# Antibody Fv variants against ribosome-binding factor A

The target is ribosome-binding factor A from Chloroflexota.

Target sequence: MTWRMERVNSTLRQEISSIILTVLKDPKLASIVSVIDVDTTKDLRSAKVYVSIYGDTNTKRSTVKALNNASGFISKNISKKLKIKTTPALKFRVDNSISDGSLLTQKISQIVTGNDYEENRT

Starting heavy chain (HC) and light chain (LC), each numbered sequentially: VH: QVQLVQSGAEVKKPGASVKVSCKASGYTSEHSKINWMRQAPGQGLEWMGWIKTFRGTTEYADKFQGRVTFTLDTSISTAYMELSRLRSDDTAVYYCARADPRLFDALLYWGQGTLVTVSS VL: DVVMTQSPLSLPVTLGQPASISCRSSQSLLASFGKNLLHWYLQKPGQSPQLLIYLASNRLSGVPDRFSGSGSGTDFTLKISRVEAEDVGVYYCMQELQPVLTFGQGTKLEIK

Computed backbone of the complex, before any changes:
Amino acid sequence: MTWRMERVNSTLRQEISSIILTVLKDPKLASIVSVIDVDTTKDLRSAKVYVSIYGDTNTKRSTVKALNNASGFISKNISKKLKIKTTPALKFRVDNSISDGSLLTQKISQIVTGNDYEENRT
Amino acid sequence: QVQLVQSGAEVKKPGASVKVSCKASGYTSEHSKINWMRQAPGQGLEWMGWIKTFRGTTEYADKFQGRVTFTLDTSISTAYMELSRLRSDDTAVYYCARADPRLFDALLYWGQGTLVTVSS
Amino acid sequence: DVVMTQSPLSLPVTLGQPASISCRSSQSLLASFGKNLLHWYLQKPGQSPQLLIYLASNRLSGVPDRFSGSGSGTDFTLKISRVEAEDVGVYYCMQELQPVLTFGQGTKLEIK
Repeated sequence: MTWRMERVNSTLRQEISSIILTVLKDPKLASIVSVIDVDTTKDLRSAKVYVSIYGDTNTKRSTVKALNNASGFISKNISKKLKIKTTPALKFRVDNSISDGSLLTQKISQIVTGNDYEENRT
Repeated sequence: QVQLVQSGAEVKKPGASVKVSCKASGYTSEHSKINWMRQAPGQGLEWMGWIKTFRGTTEYADKFQGRVTFTLDTSISTAYMELSRLRSDDTAVYYCARADPRLFDALLYWGQGTLVTVSS
Repeated sequence: DVVMTQSPLSLPVTLGQPASISCRSSQSLLASFGKNLLHWYLQKPGQSPQLLIYLASNRLSGVPDRFSGSGSGTDFTLKISRVEAEDVGVYYCMQELQPVLTFGQGTKLEIK
């Protein structure tokens, strides 16, 4: 793997995270989804997007389905923001290898509640 | 709880190679990075690179390109850092650290460190 | 590569007094999703570094609330409102702009 491909993967990880946080108008979706890794093909035509989803099996299933249904919209917003003609076709997959531990869950909860809720606190 | 346990201290001569191990226990993830840093005596932290556990993809800091190799043995949850053609200024404590991908590359879990001494 | 510059490099502080550590980067660390890719670590004497603050301002669970991080873009600050003996050690900022990580030089906090 060349460092160029890892730069592409890292850029896509950041941009997909941005779109989930700011453009998809569902704060709960943004609060439970983390983009773990992106694996883009060398021809730049497709990318697997691995996500961690906080919740039970039904929540994980419905969230991945929603992300895949929105994949065209997400790809289009990335193309617009980066001012490029072509963005890889995105396929979202759940990374089930991450398990909920009390410490890890606590840290994720703090990320979710930190910036959005700090403006509304005393 | 995630723990990273590193191999013990080593004494090497200039020109030799060293291979430091970093074994993960507790929480496991297919999609994580194992980062390697070093710290020379009395000096700051220096990033050497990372290896992704899912595919073994590596990124090496320019300074170490060509001298360092990261590898994995996923069957025993262990990452390795091998540094070749050792010089006296490679004397340092070497650390492995693991980010939680949900926190991007914030290095949440650190090994205890491995002292490598290079002397003639 | 992104250059990280910390100041001061040595910080003697009286117990109970505030402390402030600056970290500047040669490039903006503000990611497109509105978070700064900057983290703070403490290395206590004889120990491995430990994460204190992630994404510039988020305190890791278990870190005392006397620690706070602030700043955006190229200028960041770690503050300790009231220094305690257990706060002694070397503080590092770290950037994670793709694909390279870089640490600041470190700030050694000592009780005077």

Every structure and effect described here comes from computational prediction, and none is measured.

## CDR-H3 and CDR-L1 along the target helix

With HC P101Y, the starting design is predicted to remain the better binder. The proline rests against target I36 while its backbone hydrogen-bonds to target R13. Tyrosine keeps the I36 contact and hydrogen-bonds to target S52, but the pose shifts, the backbone bond disappears, and packing against target S34, D39 and D95 is lost. The compact, rigid proline probably seats this loop better.

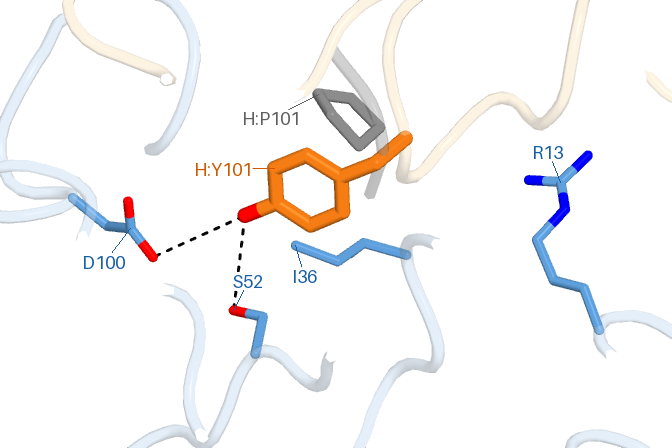
HC P101Y near target R13, I36 and S52, with the old side chain gray, the new one orange and target residues blue. The close-ups each come from a single predicted structure, whose polar contacts are dashed; some don't hold up in repeat predictions, and the text doesn't count them.

Per the model, HC L103V + LC S32D probably lowers affinity sharply. HC L103 only grazes target I108, whereas LC S32 hydrogen-bonds to target E15 and, through its backbone, to S18. The variant has no reliable pose. Repulsion between the new aspartate and target E15 is plausible, but the two mutations cannot be separated.

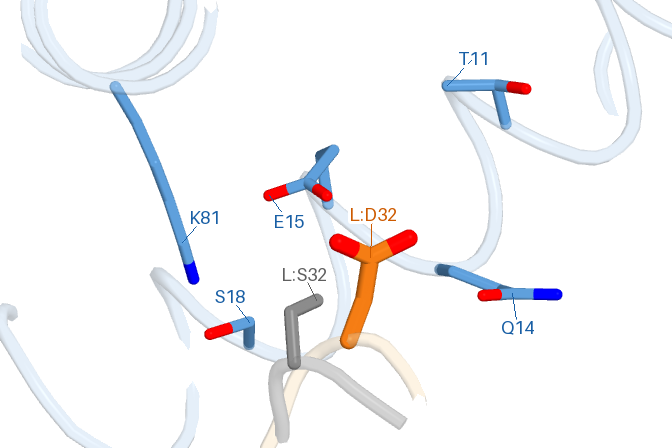
LC S32D, overlaid on the earlier pose, near target Q14, E15 and S18.

HC F104W seems to enhance predicted affinity. Phenylalanine lies against target R13 alone, while the larger indole spans R13 and Q14, and these long polar side chains probably offer a good shelf for a broad ring. LC S32 also gains a hydrogen bond to the target Q14 backbone. This becomes the best design so far.

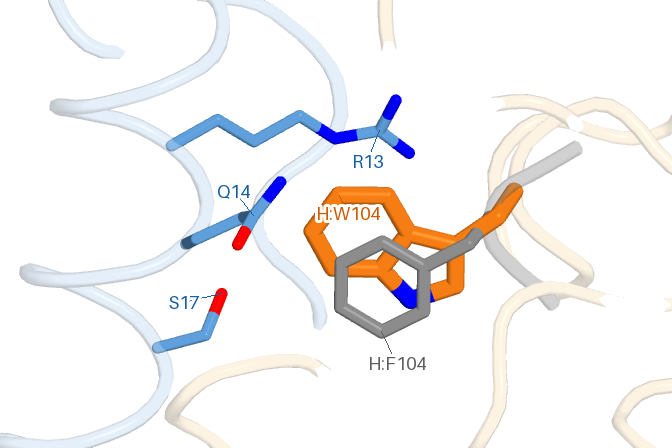
HC F104W beside target R13, Q14 and S17.

## CDR-H1 and CDR-L2

For the HC E30L variant, modelled binding probably deteriorates. The glutamate sits close to target D95, so removing its charge looks attractive, and leucine preserves the backbone hydrogen bond to target S97. The contacts do not explain the loss, though a hydrophobic side chain may suit this polar spot poorly.

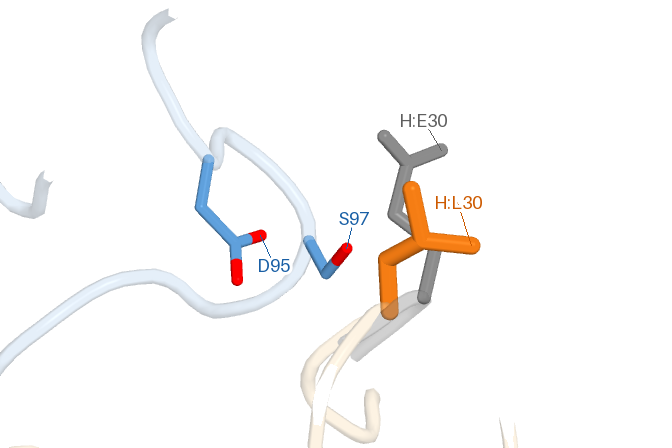
HC E30L beside target D95 and S97.

Given LC N58E, the variant is expected to bind about as well as the best design so far. Neither side chain holds a steady contact with the target. The pose shifts and HC H31 meets target I36 without evident benefit, so the asparagine stays.

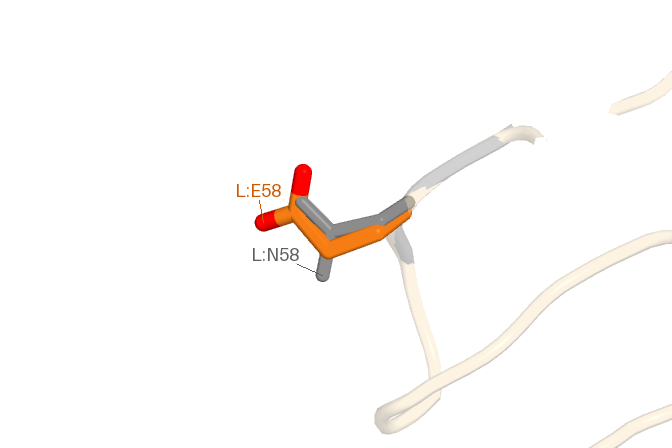
LC N58E, with the old binder overlaid on the new pose and no target residue close enough to draw.

## Around target Q14 and S97

If HC D100K + HC W104Y goes ahead, the best design so far is predicted to be much the better binder. HC D100 lightly brushes target I98 and S102, HC W104 covers target R13 and Q14, and the variant cannot be placed with confidence. The smaller ring may give up packing and the charge reversal may disturb the loop, but their shares are unknown.

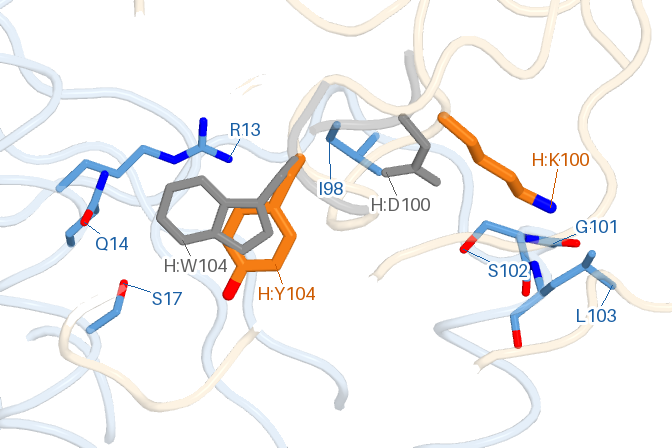
HC D100K + HC W104Y, overlaid on the earlier pose, near target R13, Q14, I98 and S102.

HC T28N + LC S32Q seems to diminish computed affinity greatly, again leaving no dependable pose. HC T28 hardly reaches target S97, whereas LC S32 hydrogen-bonds with target Q14, E15 and S18. Glutamine may be too long for that niche. Both designs replacing this serine fare badly, although each carries a second mutation.

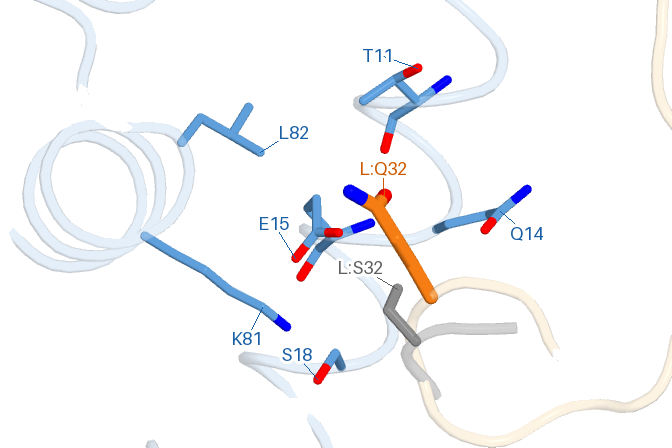
LC S32Q, overlaid on the earlier pose, near target Q14, E15, S18 and K81.

## CDR-L3 and the neighbouring heavy-chain loops

For the LC E96T variant, predicted binding probably improves. Neither residue contacts the target steadily, so the effect looks indirect. The pose shifts, HC D105 forms a salt bridge with target R13, and some packing on target L103 and L104 is lost. Removing a charge may help the loops settle, although the same bridge appears with HC P101Y and cannot guarantee a gain. The threonine is carried forward.

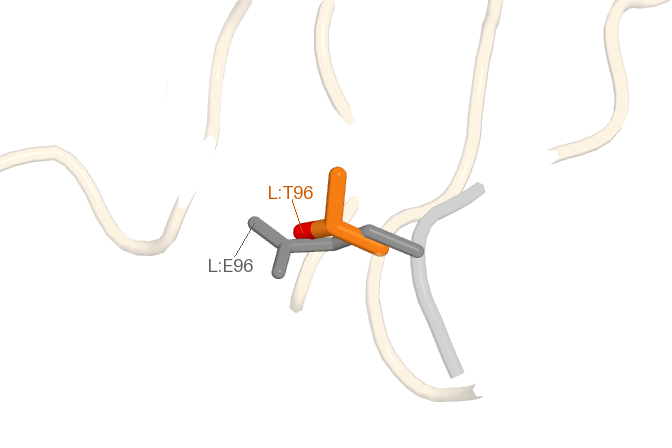
LC E96T, with the old binder overlaid on the new pose and no target residue within drawing range.

Given HC P101W, the variant is expected to bind far more weakly than the best design so far. The binder adopts a different pose, with tryptophan against target R13, Q14 and S17. Its backbone hydrogen bond moves from target R13 to Q14, and the I36 contact goes. As with tyrosine, a bulky ring apparently cannot fit without displacing the binder.

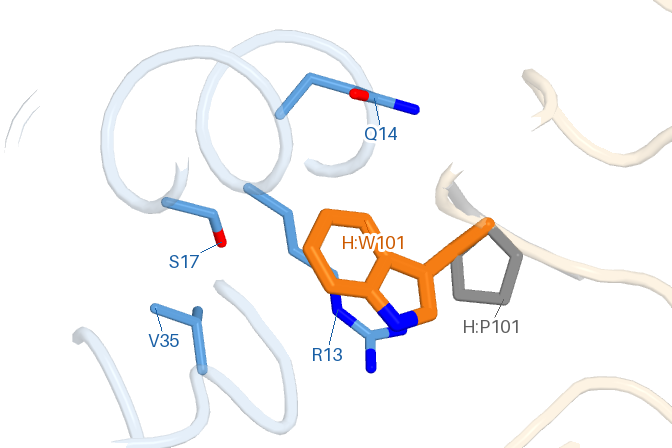
HC P101W, with the old binder overlaid on the new pose, near target R13, Q14, S17 and V35.

With HC E59T + LC V100L, the best design so far is roughly matched in predicted binding. Both positions lean on target W3 before and after, despite a shift in pose, which suggests that its ring accepts several kinds of neighbour. Neither mutation is kept.

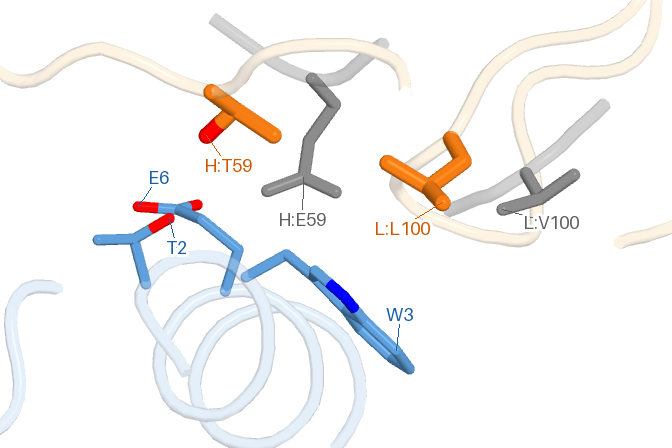
HC E59T + LC V100L beside target T2, W3 and E6.

## The target's N- and C-terminal regions

Per the model, LC L60F probably does not alter affinity. The pose moves, but neither leucine nor phenylalanine engages the target consistently, so the extra surface presumably has nothing to bury itself against. Leucine stays.

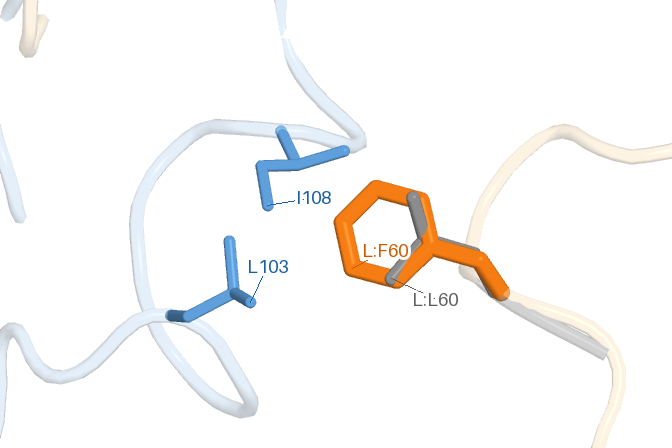
LC L60F, with the old binder overlaid on the new pose, near target L103 and I108.

HC D100P + HC Y109R seems to leave modelled affinity intact. Proline gives up the hydrogen bond that HC D100 now makes to target Y117, while HC position 109 trades a glancing contact with Y117 for equally faint ones with target E119 and T122. In the shifted pose, HC D105 loses its salt bridge to target R13 and HC R55 gains one to target D37. These changes may cancel, and the pair is not retained.

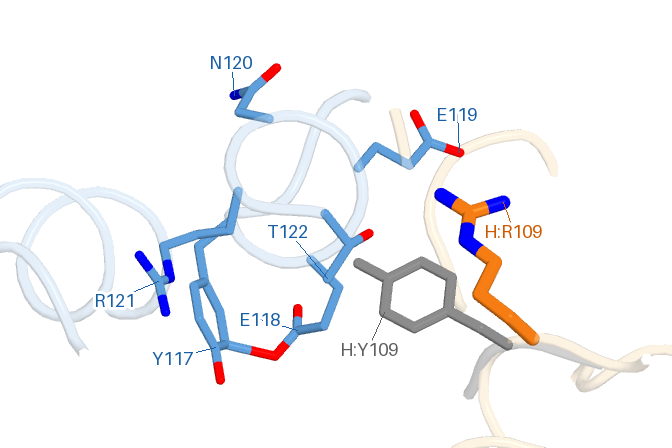
HC Y109R near target Y117, E119 and T122.

For the HC W50L + HC Y109W variant, computed binding probably weakens. HC W50 lies against target E6, a contact the smaller leucine cannot maintain, and the new tryptophan only skims target L104 and K107. The shifted pose also brings HC K33 near the like-charged target R13. Lost packing on E6 is a likely cause, though it is not tested alone.

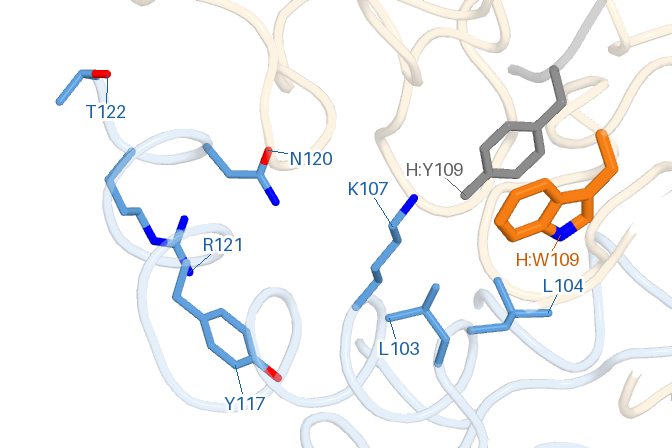
HC Y109W near target L104, K107 and Y117.

Given HC R102L + LC Q98D, the variant is expected to surpass the best design so far in binding. Both old residues make only marginal contact. Leucine now nestles among target I98, S102, L103 and Q106, a partly hydrophobic patch that plausibly prefers it to arginine, and aspartate forms a salt bridge with target R7. As the pose shifts, HC E59 leaves target W3 and joins HC D62 in pairing with target R4. Either mutation could drive the gain, and both are carried forward.

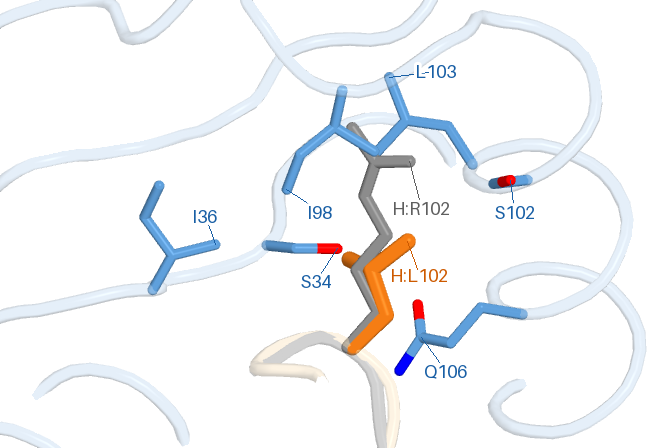
HC R102L, with the old binder overlaid on the new pose, among target I98, S102, L103 and Q106.

If HC E59T is then made on its own, the best design so far is predicted to be matched as a binder. Threonine exchanges the salt bridge with target R4 for packing against target W3. LC V100 also moves to W3, and HC Y60 and HC D62 release R4. The two arrangements appear about equally favorable, and the glutamate stays.

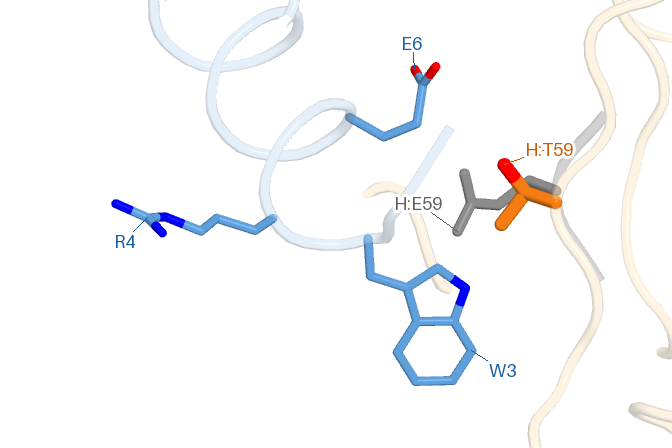
HC E59T beside target W3, R4 and E6.

## The whole interface

The best design overall carries HC R102L + HC F104W + LC E96T + LC Q98D and is predicted to bind far better than the start.

Its sequence: VH: QVQLVQSGAEVKKPGASVKVSCKASGYTSEHSKINWMRQAPGQGLEWMGWIKTFRGTTEYADKFQGRVTFTLDTSISTAYMELSRLRSDDTAVYYCARADPLLWDALLYWGQGTLVTVSS VL: DVVMTQSPLSLPVTLGQPASISCRSSQSLLASFGKNLLHWYLQKPGQSPQLLIYLASNRLSGVPDRFSGSGSGTDFTLKISRVEAEDVGVYYCMQTLDPVLTFGQGTKLEIK

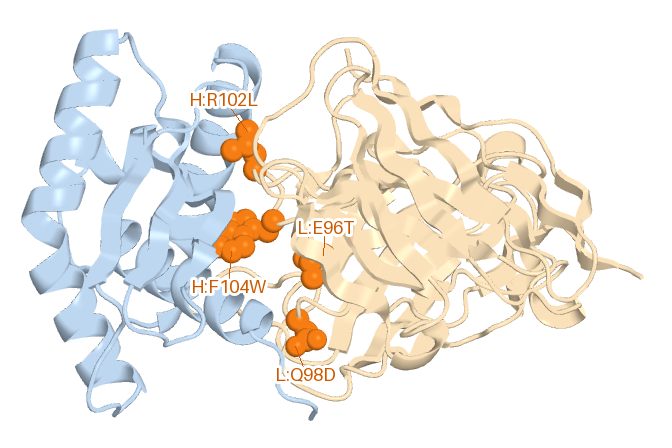
The whole final complex, with the target pale blue, the binder pale orange and side chains that differ from the start as orange spheres.

Along the target helix from R13 to S18, the predictions favor a broad aromatic at HC 104, a compact proline at HC 101 that also reaches target I36, and probably a small hydrogen-bonding serine at LC 32. LC F33 adds packing along the same helix. Elsewhere, paired mutations point to an aliphatic residue at HC 102 for the patch around target I98 and L103, and to tryptophan at HC 50 against target E6.

The favored charges complement the target's. Acidic LC D98 and HC D105 meet target R7 and R13, while basic HC K52 and HC R55 meet target E6, D37 and D39. Neutral threonine is preferred to glutamate at LC 96 even without direct contact. HC 59 accepts glutamate or threonine, and the mutations tried at LC 58 and LC 60 make little difference.

The predictions argue against bulky aromatics at HC 101 and against leucine at HC 30, despite the like charge beside the glutamate there. Less certainly, they also disfavor acidic or longer side chains at LC 32, and lysine at HC 100 combined with a smaller ring at HC 104.